# Interface replacements in an antibody Fv against a UTRA domain-containing protein

The surface that the binder covered on its target, a UTRA domain-containing protein from Streptomyces xanthochromogenes, had two parts. The light chain faced basic side chains beside a proline, while the heavy chain lay over nonpolar loop residues flanked by glutamates. All structures and changes in binding were computed, and none was measured in the laboratory.

Target sequence: MVRMTKTRARGGLASLLKVPLHSPLSELLCVGYEGDSPHSLIRVSVPRDLAPINLQAEVPCWGSVETALAEVRPALADTQETVAARLPTRSEAATLRISTTLAVLAITRVLTDITVRVAEAAHLDLPGDRANALFTTHRTTPGRPAQR

Starting Fv: VH: DVQLQESGPSLVKPSQTLSLTCSVTGDSISILLLSWIRKFPGNRLEYMGYVFRSGRTFYNPSLKSRISITRDTSKNQYYLDLNSVTTEDTATYYCANTIMTYWGQGTLVTVSA VL: DIVLTQSPATLSVTPGNSVSLSCRASQSVDFDLHWYQQKSHESPRLLIKYADTRESGIPSRFRGRGRGTRFRLSINSVETEDFGMYFCQQDWGNVYTFGGGTKLEIK

Modelled complex:
């Protein structure tokens, strides 16, 4: 389920998006389900000028959100993700139907476009008993071009 | 900065198609959405529609059967076609970007026999 | 469609005095309301975006307020260059609409 609202940037979100406080935003709230069981809570925040009016009418699911945004914004250049563990808020625990004592895997994702503008910030909350983060590091051979 | 400029005929006969071009110069990558707006005699403004960079369009329902907005990305040009015009389509036509921070100078189109 | 009703239709003012222009929406547009100025033979010029934020280069004598259905544009100490038409516009709905305009003229 995707719910869309219009809001203004506050505190840490303004900092992540590199916009002034109270800047106009579009916010998308997605709850991912496996059957009837919620397994993810995703909040995406986009500067309003990068989320044109018809986007709200055309985003029936999470996969459609990124496709719709790609149609209207400059190409993305960088993704930065911060992964942390924390206890959920009471609201998050209710939404995910988990105990407030069950840690969540909290991912903050910041997308930057080729003009060096922050195009979106996303907060993903995943119950800690159902989610893993996999990191793979490739080693380069000395004297050969580095792989990135 | 971006500059927008409308071009096309200033006189169109009833029942013909009004065709206008919006030429974009400067930093065209900043144009996410290009809009067409018209101003009637008597200072009434009407939002006509827009096209995304992807080519997707939205048209004001009042014009949907008569309007076409297209683009040519290789030329940085956007086009307005308005079919079956009448004297009520006499107006100054503008193109503008997203949030309308950049406007063309406008072009007066008169529809008369 | 969301109807924007501007009042008054004409506002006569002596330069140096202050004025306030009204825009009322037929339904809530939250803060998605913008103000434009159009002088004779010129294109519209964005003054205020999102109800209260001045566009770059707009003098501080222009000030916007409001949220929801009722909005105002204030001009403190009107200057001779301020005479012309003023329009409000909303982009909350799928169909963008403009108000009918307020003509600001010299008294």
């Amino acid at each position: 389920m995707v719910r869309m609202t219009k809001t203004r940037a506050r505190g840490g979100l303004a900092s992540l998006l590199k916009v002034p406080l109270h800047s106009p935003l579009s916010e998308l709230l997605c709850v991912g389900y496996e059957g009837d069981s919620p397994h993810s809570l995703i909040r995406v925040s986009v500067p309003r000028d990068l989320a044109p009016i018809n986007l709200q009418a055309e985003v029936p699911c999470w996969g459609s959100v990124e496709t719709a945004l790609a149609e209207v914004r400059p190409a993305l250049a960088d993704t930065q993700e911060t992964v942390a563990a924390r206890l959920p808020t009471r609201s998050e625990a209710a939404t995910l139907r988990i105990s407030t004592t069950l840690a969540v895997l909290a991912i903050t994702r910041v997308l930057t476009d080729i003009t060096v503008r922050v195009a979106e910030a996303a907060h993903l909350d995943l119950p800690g008993d159902r989610a893993n983060a996999l990191f793979t590091t490739h080693r380069t051979t000395p004297g050969r071009p580095a792989q990135r | 900065d971006v500059q927008l400029q409308e071009s096309g005929p200033s006189l169109v006969k009833p029942s013909q198609t009004l065709s206008l071009t919006c030429s974009v110069t400067g930093d065209s990558i900043s144009i996410l959405l290009l809009s067409w707006i018209r101003k009637f005699p008597g200072n009434r403004l009407e939002y006509m529609g827009y096209v995304f960079r992807s080519g997707r369009t939205f048209y004001n329902p009042s014009l949907k059967s008569r309007i076409s907005i297209t683009r040519d990305t290789s030329k940085n040009q956007y086009y307005l076609d308005l079919n079956s015009v009448t004297t009520e389509d006499t107006a100054t036509y503008y193109c503008a970007n997203t949030i309308m921070t950049y406007w063309g100078q406008g072009t007066l189109v008169t529809v008369s026999a | 469609d969301i109807v924007l009703t501007q009042s008054p239709a004409t506002l006569s003012v002596t330069p140096g005095n202050s004025v306030s222009l009204s825009c009322r929406a037929s339904q809530s547009v939250d803060f998605d309301l913008h103000w434009y100025q159009q002088k004779s033979h010129e294109s519209p010029r964005l003054l205020i975006k999102y109800a209260d934020t001045r566009e770059s280069g707009i003098p501080s004598r222009f000030r916007g307020r409001g949220r929801g259905t009722r909005f105002r544009l204030s001009i403190n100490s009107v200057e001779t260059e301020d005479f012309g038409m003023y329009f409000c516009q909303q982009d909350w709905g799928n169909v963008y609409t403009f108000g009918g305009g307020t003509k600001l003229e010299i008294k």

Numbering ran sequentially along each chain rather than by an antibody scheme. Initially, light-chain D32 formed salt bridges with target K6 and R48, heavy-chain R56 paired with target E58 and E71, and aromatic residues of both chains supplied packing. Each design was built on and compared with the best so far, called the baseline.

## 1. Heavy-chain position 98

The replacement was T to I at heavy-chain position 98 in CDR-H3, where threonine only grazed target D49. It left the predicted hold on the target tighter than that of the starting Fv and was carried forward.

The isoleucine packed against target P52, while heavy-chain F52 traded that proline for target E58 and E71. A larger, wholly nonpolar side chain probably suited the proline ring better.

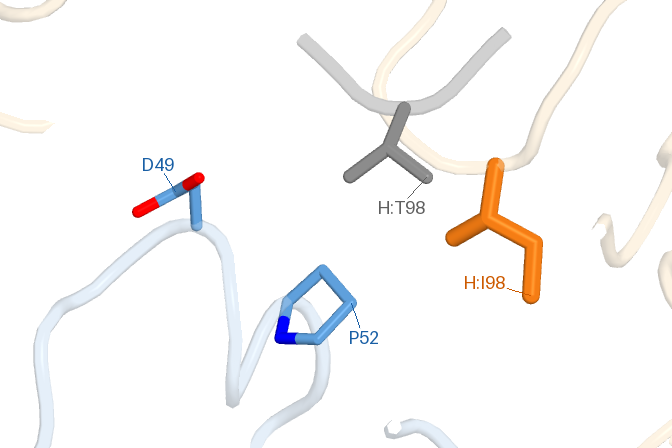
Heavy-chain T to I at position 98, with the old side chain gray, the new one orange, and target D49 and P52 blue. Only one of the repeated predictions is pictured each time, with dashes for its possible hydrogen bonds; the text counts only contacts that most of the models share.

## 2. Heavy-chain positions 33 and 53, light-chain positions 91 and 95

This design combined heavy-chain L to V at position 33 and R to K at 53 with light-chain D to S at 91 and V to L at 95. Heavy-chain L33 had touched target V72, and heavy-chain R53 had hydrogen-bonded to target A70, E71 and R73; the light-chain pair made little contact. The variant was a stronger predicted binder and became the baseline.

Heavy-chain V33 still met target V72, heavy-chain K53 bonded to the target A70 backbone, and light-chain S91 gained a backbone hydrogen bond to target K6. That added bond may have helped, although no replacement was isolated.

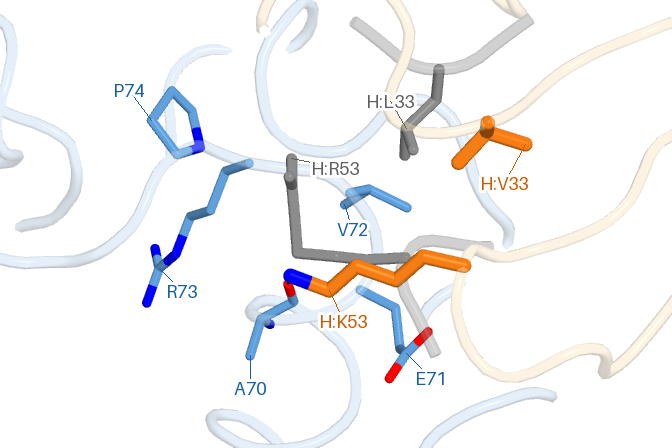
Heavy-chain R to K at position 53 and L to V at 33, beside target A70 through P74.

## 3. Heavy-chain position 54, light-chain position 50

Heavy-chain S to T at position 54 accompanied light-chain Y to R at 50. The serine had contacted target W62 and E71, and the tyrosine target P24 and R48. The Fv was predicted to be far less able to bind, so the baseline stood.

No reliable complex emerged. Arginine beside target R48 could have caused repulsion, but the threonine may also have mattered.

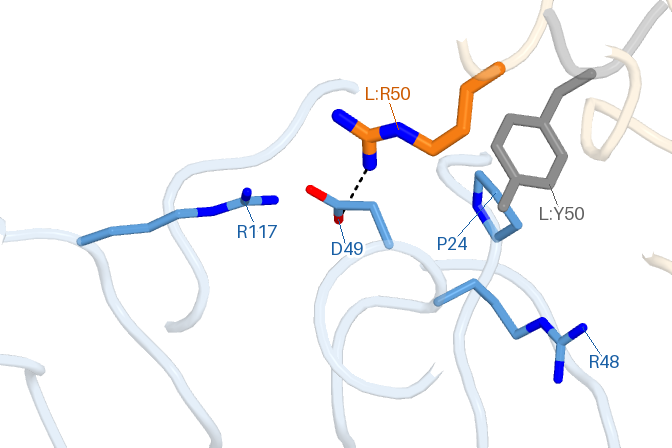
Light-chain Y to R at position 50, with target P24, R48, D49 and R117.

## 4. Light-chain positions 50 and 92

The light-chain replacements were Y to I at position 50, against target P24 and R48, and W to Q at 92, against target K6. They left the modelled hold far looser than the baseline's and were dropped.

Isoleucine reached only target P24, while glutamine made hydrogen bonds to target K6 and N54. These bonds apparently could not substitute for aromatic rings lying along long basic side chains.

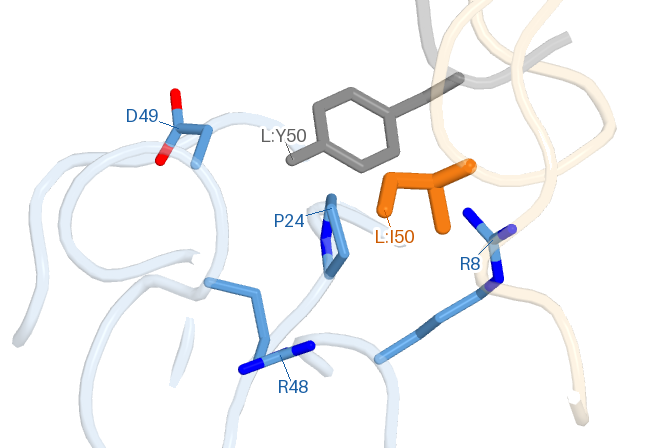
Light-chain Y to I at position 50, with target R8, P24, R48 and D49.

## 5. Heavy-chain positions 32, 33, 53 and 98

The heavy chain received L to P at position 32, V to L at 33, K to R at 53 and I to S at 98. The first three had covered target A70 through P74, and the last target P52. This design was a much weaker predicted binder than the baseline and was discarded.

Its placement was uncertain. Proline may have distorted CDR-H1, and serine offered little nonpolar surface to target P52.

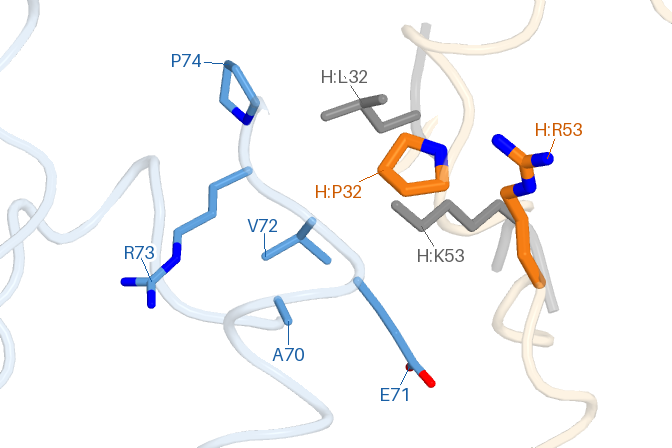
Heavy-chain L to P at position 32 and K to R at 53, near target A70 through P74.

## 6. Heavy-chain positions 54 and 56, light-chain positions 31 and 32

Heavy-chain S to D at position 54 and R to Q at 56 joined light-chain F to W at 31 and D to Q at 32. The serine had bonded to target E71, and the phenylalanine had touched target R8, P24 and R48. The arginine had paired with target E58, and the aspartate with target K6 and R48. The variant was expected to be far less able to bind and was not kept.

No dependable pose was found. Neutralizing salt-bridge partners on both chains and placing an acid near target E71 were plausible causes.

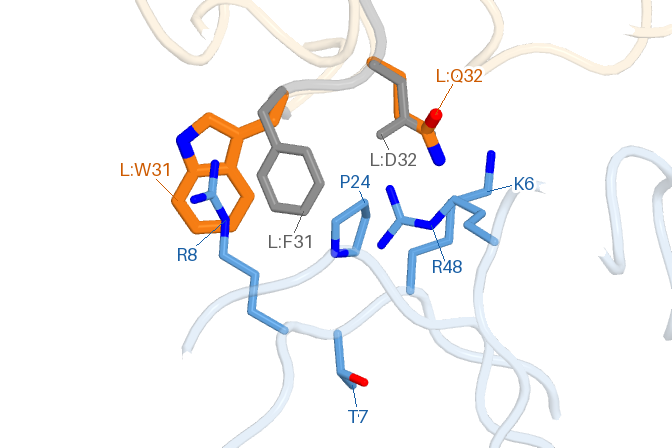
Light-chain F to W at position 31 and D to Q at 32, laid onto the earlier design's pose, with target K6, T7, R8, P24 and R48.

## 7. Heavy-chain positions 32 and 53

The heavy-chain replacements were L to A at position 32, which had rested on target V72, R73 and P74, and K to R at 53, which had met target A70 and E71. The computed hold loosened, and the baseline remained.

Alanine scarcely reached the target, and arginine found no lasting partner. Heavy-chain V33 and F52 both lost target V72, suggesting poorer seating across this loop.

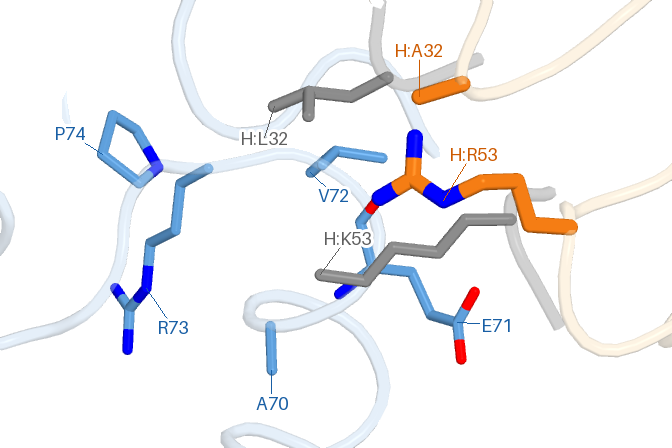
Heavy-chain L to A at position 32 and K to R at 53, with target A70 through P74.

## 8. Light-chain positions 31 and 94

Light-chain F to E at position 31 came with N to S at 94. The phenylalanine had covered target R8, P24 and R48, and the asparagine had hydrogen-bonded to target N54. The design was a weaker predicted binder than the baseline and was set aside.

Glutamate formed a salt bridge with target R8 but missed the other two residues, and serine made no stable contact. One new charge pair seemingly did not repay those losses.

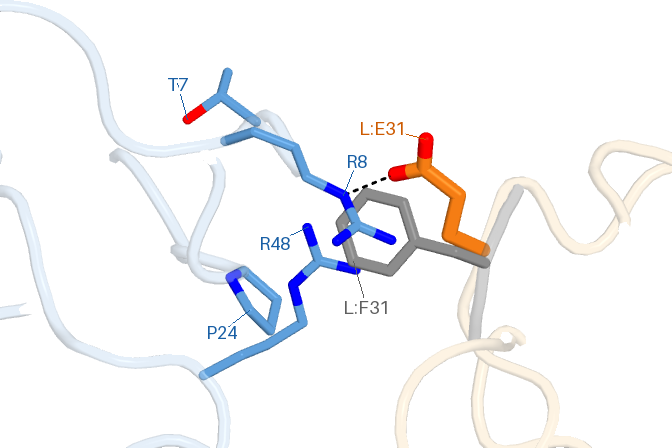
Light-chain F to E at position 31, with target T7, R8, P24 and R48.

## 9. Heavy-chain positions 32 and 52, light-chain positions 50 and 94

Heavy-chain L to I at position 32 and F to W at 52 were combined with light-chain Y to E at 50 and N to Y at 94. The phenylalanine had sat among target I53, E58, W62, E71 and V72. The leucine had met target V72 through P74, the tyrosine target P24 and R48, and the asparagine target N54. The Fv was modelled as far less able to bind, leaving the baseline unchanged.

It could not be placed with confidence. Tryptophan may have overfilled a closely surrounded site, though any of the four could have contributed.

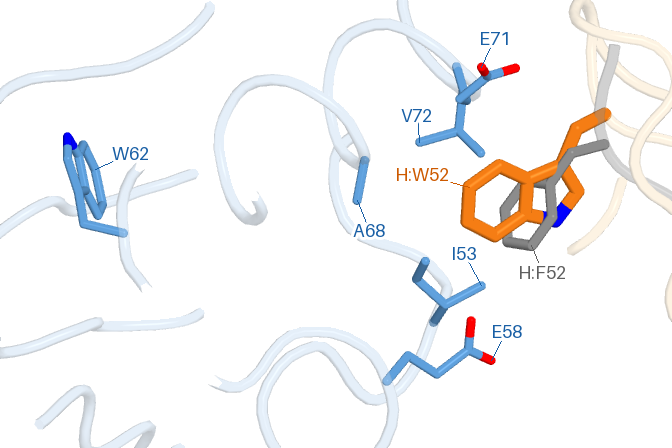
Heavy-chain F to W at position 52, among target I53, E58, W62, A68, E71 and V72.

## 10. Heavy-chain positions 53 and 54

Heavy-chain K to Q at position 53 and S to K at 54 altered CDR-H2 where it met target W62, A70 and E71. They left the predicted hold looser than the baseline's and were not retained.

The pose shifted, glutamine made no steady contact, and the new lysine touched target E71 without a salt bridge. Neighbouring residues lost packing against target C61, W62 and V72, perhaps because lysine fitted poorly in serine's space.

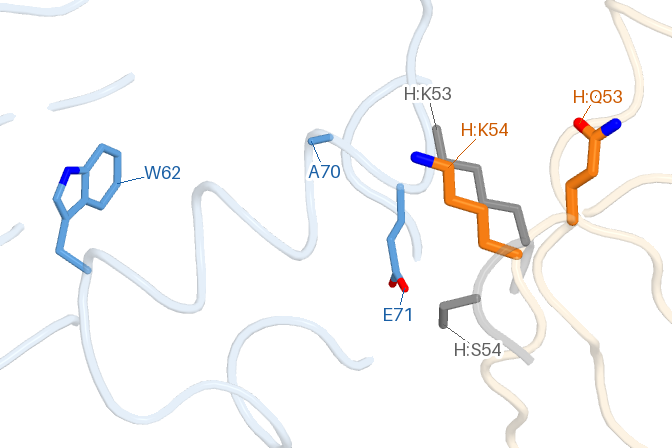
Heavy-chain S to K at position 54 and K to Q at 53, with target W62, A70 and E71.

## 11. Heavy-chain position 100, light-chain position 31

Heavy-chain M to L at position 100, which had no regular target contact, accompanied light-chain F to V at 31, against target R8, P24 and R48. The variant was a stronger predicted binder, and both replacements entered the baseline.

Valine kept target R8 and P24, light-chain D30 gained a salt bridge with target R48, and light-chain Y50 bonded to the target D49 backbone. Heavy-chain L100 made no steady contact, and heavy-chain K53 lost its contacts. The smaller valine may have let its neighbours engage, but an indirect effect of leucine remained possible.

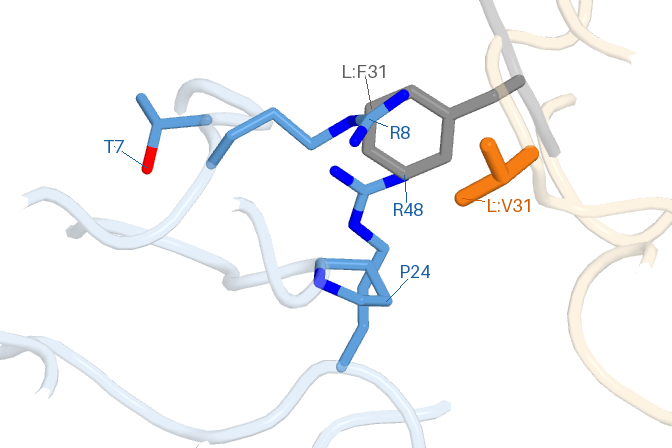
Light-chain F to V at position 31, with target T7, R8, P24 and R48.

## 12. Heavy-chain position 54, light-chain position 50

Heavy-chain S to T at position 54, beside target W62, was paired with light-chain Y to F at 50, which had touched target P24 and bonded to the target D49 backbone. The Fv was expected to be less able to bind, and the baseline stood.

Phenylalanine preserved the packing but lost the hydrogen bond, while threonine gained one to target E71. The missing hydroxyl was a likely cost, although threonine's branching could also have contributed.

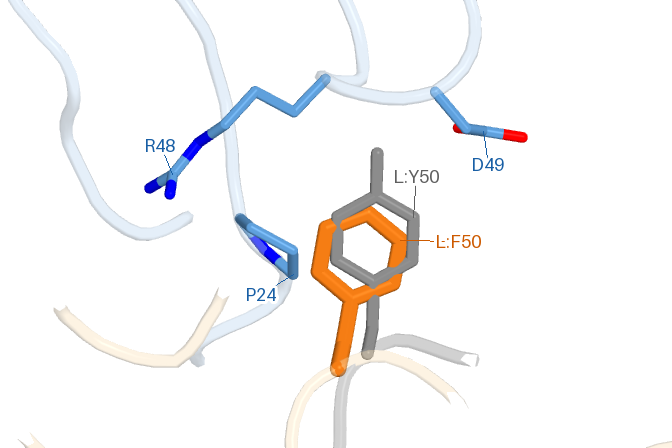
Light-chain Y to F at position 50, with target P24, R48 and D49.

## 13. Heavy-chain position 32, light-chain position 96

Heavy-chain L to G at position 32 came with light-chain Y to K at 96. The leucine had lain against target V72 and R73, and the tyrosine had brushed target P52. The modelled hold tightened, and this design became the baseline.

Neither new residue made much contact. Heavy-chain K53 and S54 gained backbone hydrogen bonds to target E71, while heavy-chain F52 lost target V72. Glycine may have allowed the adjacent CDR-H2 to settle, but its effect was not separated from the lysine's.

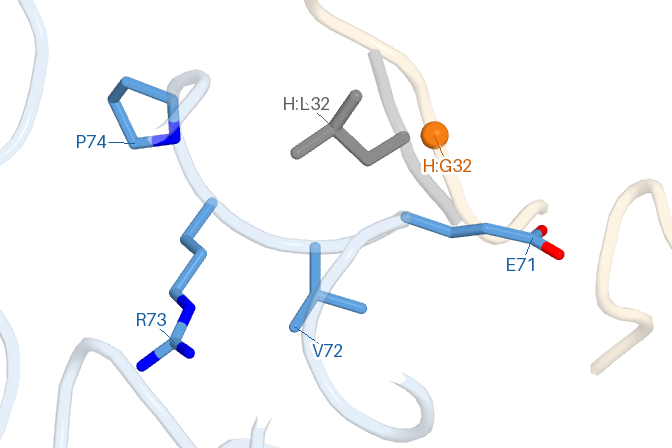
Heavy-chain L to G at position 32, with target E71 through P74.

## 14. Heavy-chain positions 33, 50, 54 and 56

The heavy chain received V to R at position 33, Y to E at 50, S to A at 54 and R to W at 56. Valine had touched target V72, serine target W62 and E71, and arginine target E58, C61 and W62; tyrosine made only glancing contacts. The design was a far weaker predicted binder than the baseline and was dropped.

In a shifted pose, heavy-chain R33 bonded to the target D49 backbone, and heavy-chain W56 hardly engaged. Heavy-chain F52 left target I53, E58 and W62. Losing that packing and the salt bridge to target E58 probably outweighed the new contacts.

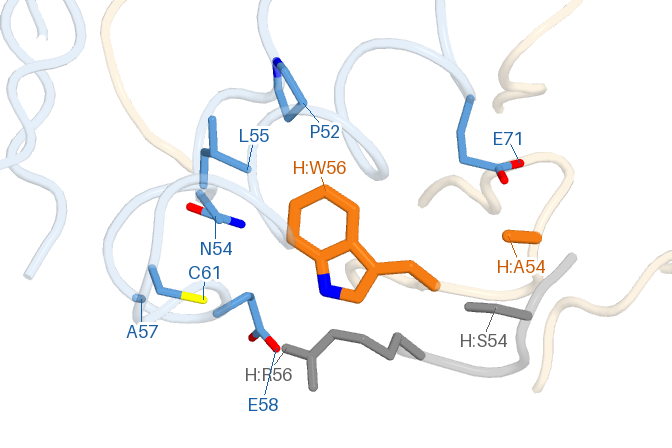
Heavy-chain R to W at position 56 and S to A at 54, with target residues including P52, N54, L55, E58 and E71.

## 15. Light-chain position 31

The sole replacement was V to I at light-chain position 31, against target R8 and P24. It was predicted to leave the Fv less able to bind, so valine stayed.

Isoleucine touched the same two residues, and the contacts did not explain the difference.

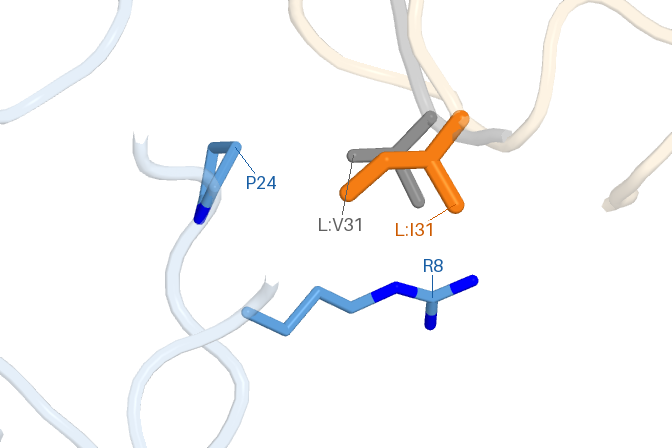
Light-chain V to I at position 31, with target R8 and P24.

## 16. Heavy-chain position 53

Heavy-chain K to H at position 53 changed a residue that made a backbone hydrogen bond to target E71. The computed hold was looser than the baseline's, and lysine was retained.

Histidine preserved that bond, leaving no evident cause among the contacts. Lysine's positive charge might have suited this acidic neighbourhood better than a mostly neutral ring.

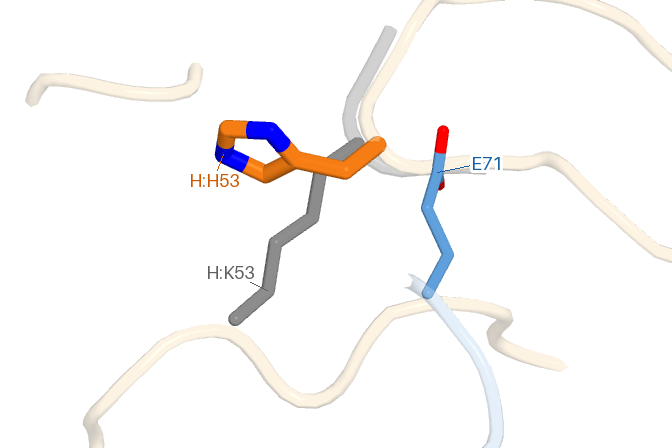
Heavy-chain K to H at position 53, beside target E71.

## 17. Heavy-chain position 33, light-chain position 30

Heavy-chain V to R at position 33, against target V72, accompanied light-chain D to E at 30, which had formed salt bridges with target R8 and R48. The variant was a much weaker predicted binder than the baseline and was rejected.

No trustworthy pose resulted. Arginine may have been too long and polar for its site, and the longer acid may have misaligned the salt bridges.

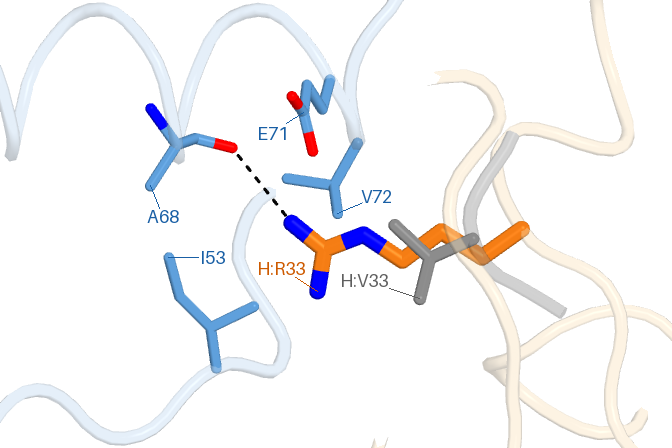
Heavy-chain V to R at position 33, with target I53, A68, E71 and V72.

## The final design and what the predictions favored

Design 13 was the best overall, with a confidently modelled interface and far better predicted binding than the starting Fv. It carried heavy-chain G32, V33, K53, I98 and L100, and light-chain V31, S91, L95 and K96.

Final Fv: VH: DVQLQESGPSLVKPSQTLSLTCSVTGDSISIGVLSWIRKFPGNRLEYMGYVFKSGRTFYNPSLKSRISITRDTSKNQYYLDLNSVTTEDTATYYCANIILTYWGQGTLVTVSA VL: DIVLTQSPATLSVTPGNSVSLSCRASQSVDVDLHWYQQKSHESPRLLIKYADTRESGIPSRFRGRGRGTRFRLSINSVETEDFGMYFCQQSWGNLKTFGGGTKLEIK

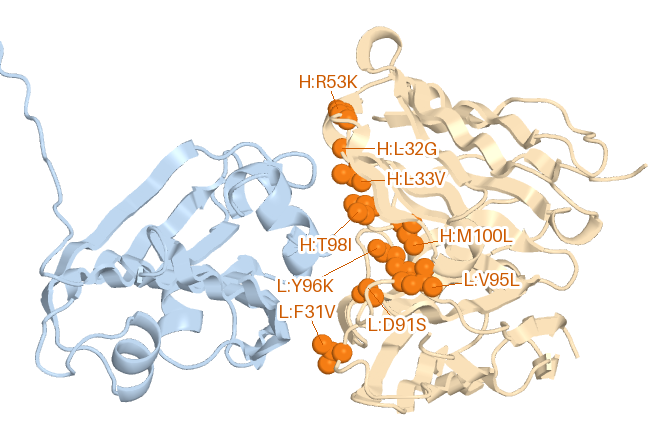
The final complex, with the target pale blue, the binder pale orange, and side chains differing from the start as orange spheres.

On the target's basic patch, the predictions favored aspartates at light-chain positions 30 and 32, together pairing with target R8 and R48, and a compact valine between them. Light-chain Y50 offered a ring to target P24 and R48 and a hydroxyl to the target D49 backbone. Light-chain S91 and W92 engaged target K6, and light-chain N94 supplied a polar partner for target N54.

On the heavy chain, they favored aliphatic side chains at position 33 for target V72 and at 98 and 99 for target P52. In CDR-H2, they favored phenylalanine at 52 for broad packing, lysine and serine at 53 and 54 beside target E71, and arginine at 56 opposite target E58. Heavy-chain position 32 did not require bulk.

The predictions disfavored designs that removed the salt bridges, replaced light-chain Y50, put arginine at heavy-chain position 33, or enlarged heavy-chain F52 or S54, although that evidence came from combined replacements. The firmest predicted preferences came from single replacements: isoleucine over threonine at heavy-chain position 98, lysine over histidine at heavy-chain position 53, and valine over isoleucine at light-chain position 31.